The target is a bacterial lipoprotein, or possibly one domain of it: MRPTRSAGRGYRLARTGVVVAAVLGAGCGYRFQPWGASLPEGVGQVCAPIFANETPEPALENLFTRYLRQQLIQAGRLASAPGCTSTVEGAVLNVWASPTIIASNYRVFTTVRLRLVKEGQVLSETVVSGTEDYLQGRGNVLEAEANRQAALARLAETLMRDGYDRLASTW

The starting design is a 72-residue minibinder: SIDKDFLIEAFEALYQTYLINGGRLPPNAANFLRVLMRLIDEMPPREFRRKMRNREFRRLYNIMRRIHRELQ

The site lies on the target's β-strands. The binder's first helix covers the aromatic rings of W96 and F109 and reaches R107 and the stretch from S129 to T131. Its second helix also meets both rings, then runs past N94, L93 and T111. Every structure and effect on binding described here is computed, not measured.

## D3S, F32W and R38K

In the starting design, which is the first baseline, binder D3 grazes target S129, F32 rests against N94, W96 and F109, and R38 forms a salt bridge with E54 while lying near the positive R113. Changing all three gives a large predicted loss. No reliable pose emerges. Tryptophan may be too bulky for the space F32 fills, though the other changes could contribute.

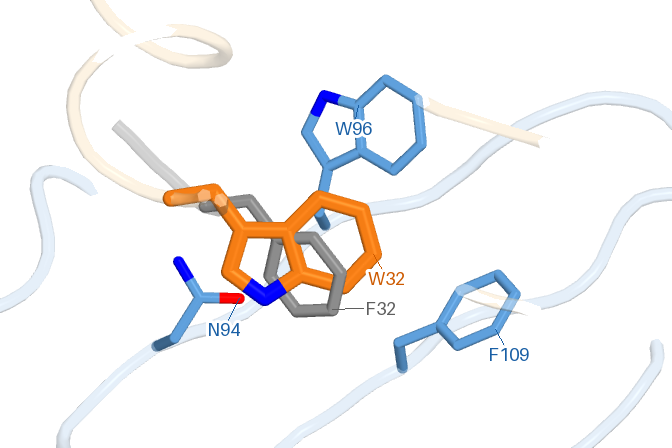
F32W beside target N94, W96 and F109, with the old side chain in gray, the new one in orange and target residues in blue. Dashes in these pictures mark polar contacts in a single prediction; only those that persist from model to model count as bonds in the text.

## A13L

Binder A13, in the first helix, touches target W96 and F109. Leucine here is expected to enhance affinity and becomes part of the baseline. It keeps both rings and extends to T100 and R107, while binder T17 and N28 ease away from W96. The longer nonpolar side chain probably helps by covering more surface.

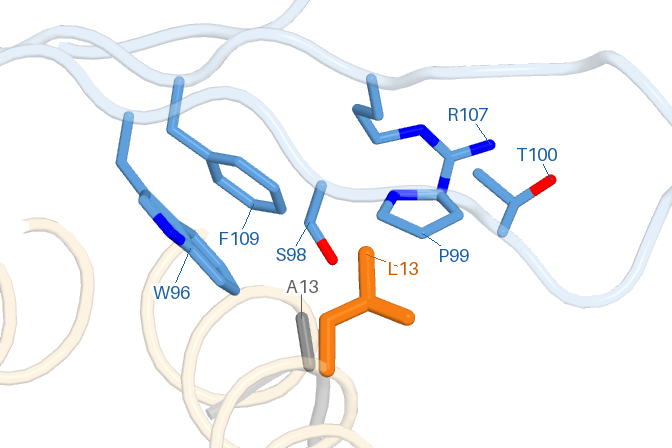
A13L with target W96, S98, P99, T100, R107 and F109.

## Q16I and N28W

Binder Q16 only brushes target I101, and N28, in the second helix, only brushes W96. This candidate scores far below the baseline and has no dependable placement. A large ring at 28 might crowd W96, but its effect cannot be separated from that of Q16I.

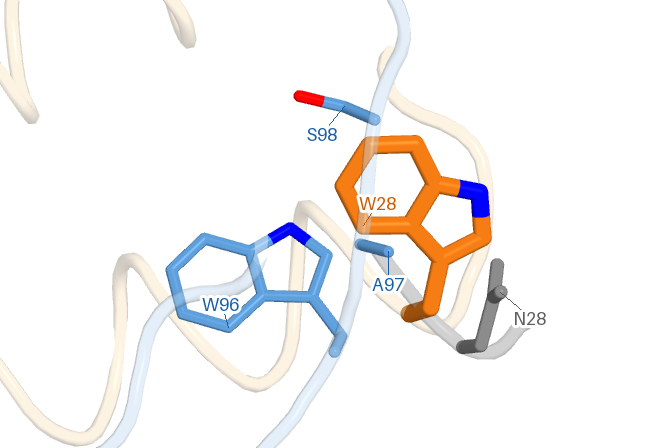
N28W near target W96, A97 and S98.

## L13S and L36F

Binder L13 lies against target W96, T100, R107 and F109, whereas L36 scarcely reaches N94. Together the changes are expected to hurt badly. Serine keeps the rings and hydrogen-bonds to S98 but gives up T100 and R107. F36 merely skims N94, T111 and S129. Binder T17 regains W96, and L39 loses T111. Burying a polar group at 13 or adding bulk at 36 could each be costly.

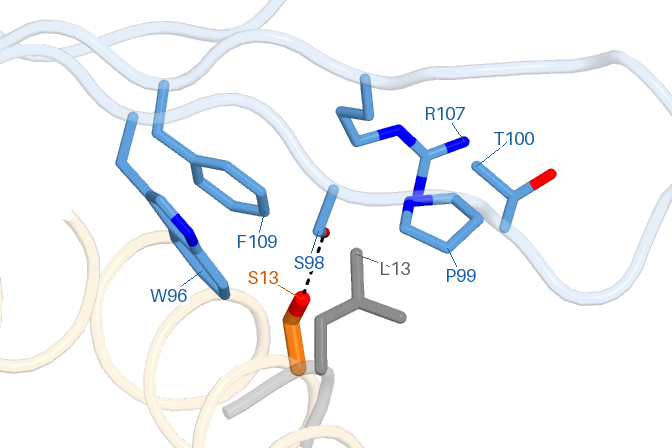
L13S with target W96, S98, P99, T100, R107 and F109.

## A29Y

Binder A29 sets its methyl group against target W96. With tyrosine there, the design comes out far behind in the prediction. The binder adopts a different pose, in which Y29 touches and hydrogen-bonds to S98. The original fit likely leaves no room for a ring.

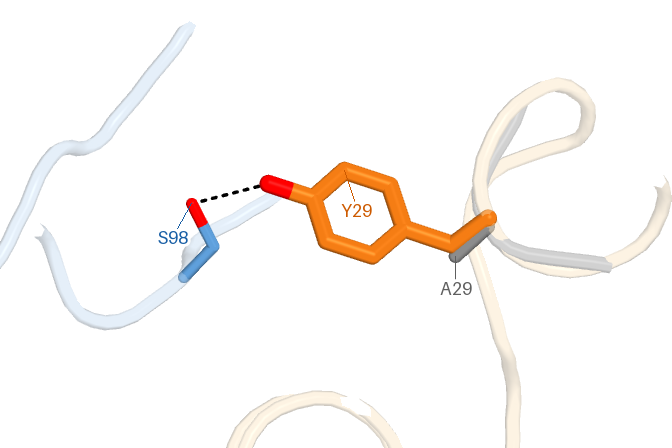
A29Y near target S98, with the old binder superimposed on the candidate.

## T17V, I20K and V35S

Binder T17 lightly touches target W96 and S98, I20 has no consistent partner, and V35 sits against L93 and N94. The result is a steep predicted loss. The binder relocates: V17 meets Q70, K20 forms a salt bridge with E157, and S35 grazes S80. The new lysine may favor this other position, although no change is tested alone.

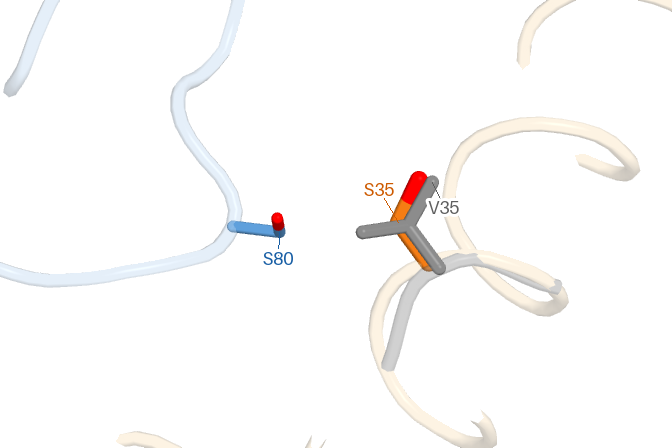
V35S near target S80, with the old binder superimposed on the candidate.

## N28P and A29S

Both binder residues face target W96, N28 loosely and A29 closely. Replacing them is expected to reduce affinity sharply, and the model finds no convincing pose. Proline may disturb the local backbone, or serine's hydroxyl may sit poorly against the ring.

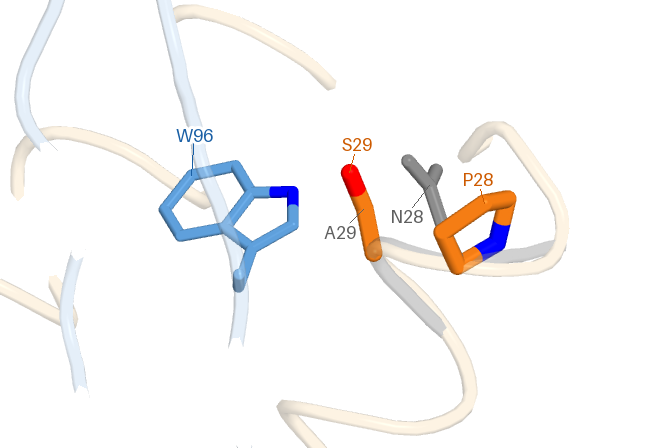
N28P and A29S beside target W96, with the candidate superimposed on the baseline.

## L13A, N28D and H68Y

Binder L13 spans target W96, T100, R107 and F109, N28 grazes W96, and H68, in the fourth helix, makes no lasting target contact. The candidate scores above the baseline, and all three changes carry forward. A13 again touches only the two rings, D28 settles against W96, and Y68 stays off the interface. Closer contact at 28 is a plausible cause, but credit cannot be assigned. Leucine's extra reach is evidently dispensable in this combination.

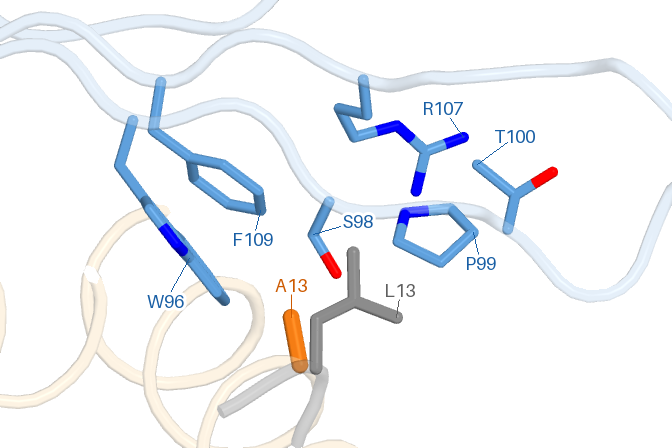
L13A with target W96, S98, P99, T100, R107 and F109.

## I2Q and F6A

Binder I2, in the opening loop, touches target V127, and F6 spreads across F109, S129, G130 and T131. These changes bring a large predicted loss, with no trustworthy pose. Both remove nonpolar surface. Losing the phenyl ring probably matters more, since a flat side chain can lie close over a glycine such as G130.

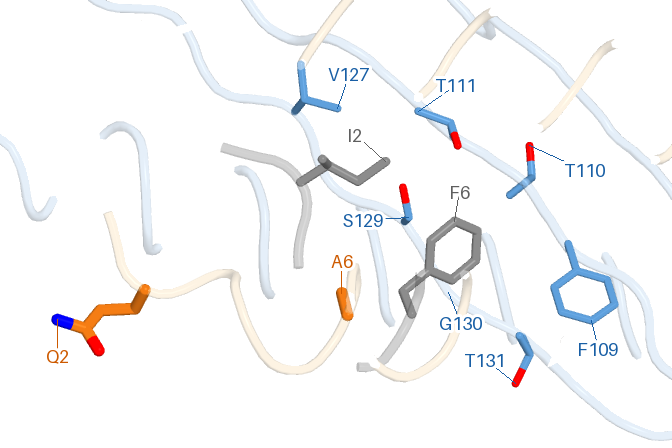
I2Q and F6A with target F109, T110, T111, V127, S129, G130 and T131.

## D3E and L36R

Binder D3 just reaches target S129, and L36 is in marginal contact with N94 and T111. The pair falls far behind in the prediction. E3 finds no regular partner. R36 hydrogen-bonds to T111 and S129, but binder R38 loses its salt bridge with E54 and L39 loses T111. L39 also lost that contact in the L36F candidate, suggesting that larger residues at 36 disturb the nearby packing.

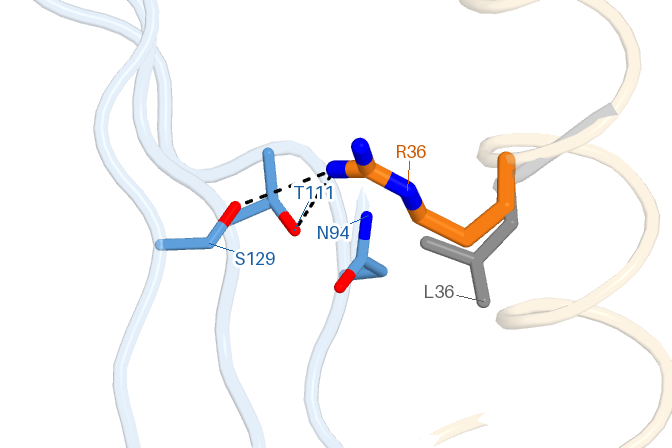
L36R with target N94, T111 and S129.

## D28K and A29F

Binder D28 and A29 both lie against target W96. This candidate is expected to bind much more weakly, and its placement is uncertain. Phenylalanine probably overfills position 29, as tyrosine seemed to, though the charge reversal at 28 may add to the cost.

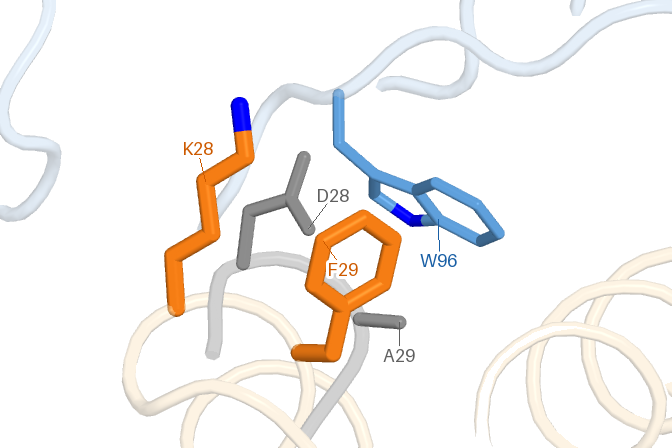
D28K and A29F beside target W96.

## T17V and V35S

Binder T17 now rests on target W96, and V35 on L93 and N94. The two changes give a predicted gain and join the baseline. V17 stays on W96, with a methyl replacing threonine's hydroxyl, which should suit the ring. S35 gives up L93 but hydrogen-bonds to N94, a natural polar partner. Either change could drive the gain, which comes despite binder R38 losing its salt bridge with E54.

The same pair accompanied I20K in the candidate that relocated. That casts suspicion on the lysine, but the baseline also differed at 13, 28 and 68.

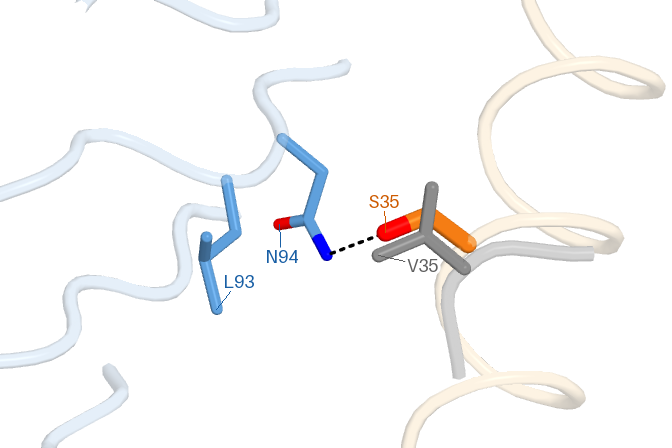
V35S with target L93 and N94.

## I2V and N31G

Binder I2 now only skims target T111, V127 and S129, and N31 has no persistent contact. The prediction is essentially unchanged, so the baseline stands. V2 skims the same residues and G31 remains clear of the target, although binder L39 slips off L93. Both changed positions appear peripheral.

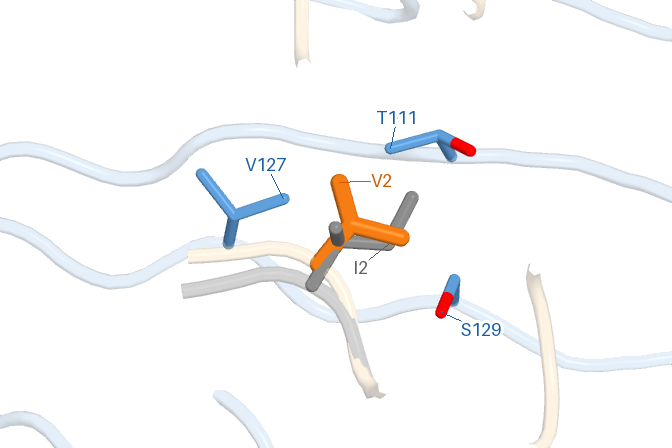
I2V near target T111, V127 and S129.

## F6N and A10E

Binder F6 covers target F109 and S129 through T131, and A10 also touches F109. The changes are expected to hurt severely, and no well-defined complex results. Putting an amide and a charge against this ring likely costs both nonpolar packing and contact with water.

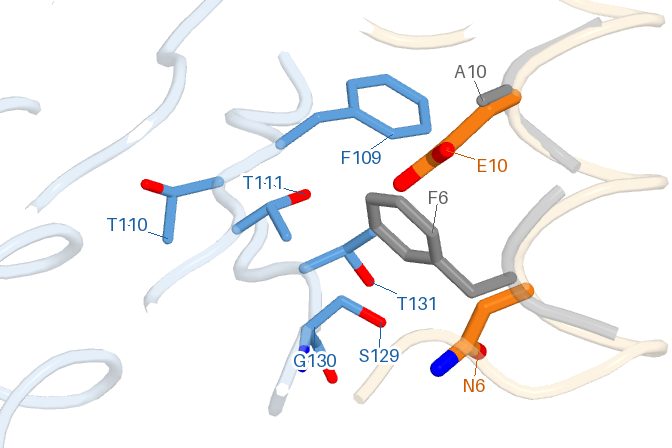
F6N and A10E with target F109, T110, T111, S129, G130 and T131, the candidate superimposed on the baseline.

## A10H

Here the only change is to binder A10, which sits against target F109. Histidine scores far below the baseline and yields no credible pose. The first helix probably approaches F109 too closely to accommodate a larger, more polar side chain.

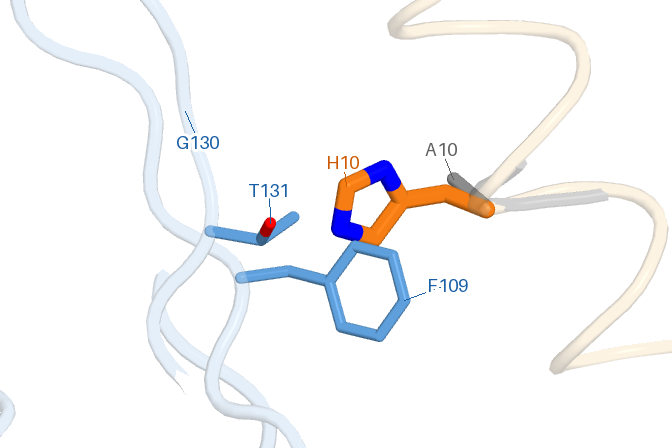
A10H near target F109, G130 and T131, with the candidate superimposed on the baseline.

## The resulting design

The best design overall carries T17V, N28D, V35S and H68Y: SIDKDFLIEAFEALYQVYLINGGRLPPDAANFLRSLMRLIDEMPPREFRRKMRNREFRRLYNIMRRIYRELQ

It scores far above the starting design, and its interface is predicted with confidence.

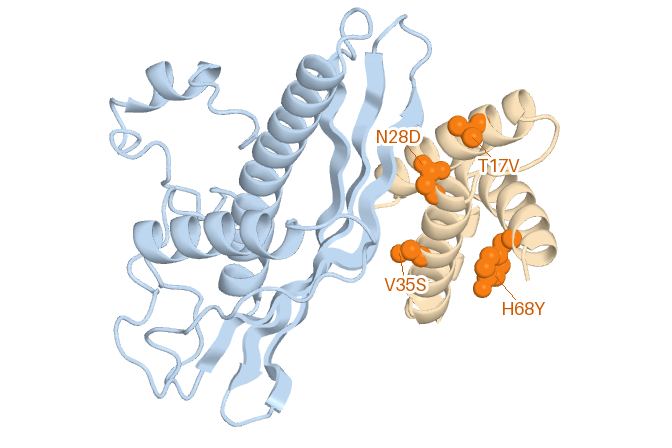
The final complex, with the target in pale blue, the binder in pale orange and side chains that differ from the start as orange spheres.

## What the target wants

The predictions favor close, mostly nonpolar packing around target W96 and F109. Binder F6 covers F109 and the neighboring strand, and F32 meets both rings. Phenylalanine is the best-supported choice at both positions, though its replacements always came with other changes. Alanine suits binder positions 10 and 29, where a single larger substitution gives a heavy predicted loss. Position 13 accepts alanine or leucine.

Binder L14, V17 and D28 complete the surface around W96. Along the edges, binder E9 pairs with target R107, S35 hydrogen-bonds to N94, and L39 covers L93 and T111. E9, L14 and L39 were never varied, and V17, D28 and S35 are supported only in combination. The salt bridge to target E54 appears dispensable.

The predictions argue against bulk at binder positions 10 and 29 and, less firmly, against enlarging 32 or 36 or putting polar side chains at 6 and 13. A new hydrogen bond or salt bridge is not enough on its own: several appear in candidates with large predicted losses, where the existing packing or pose is disturbed.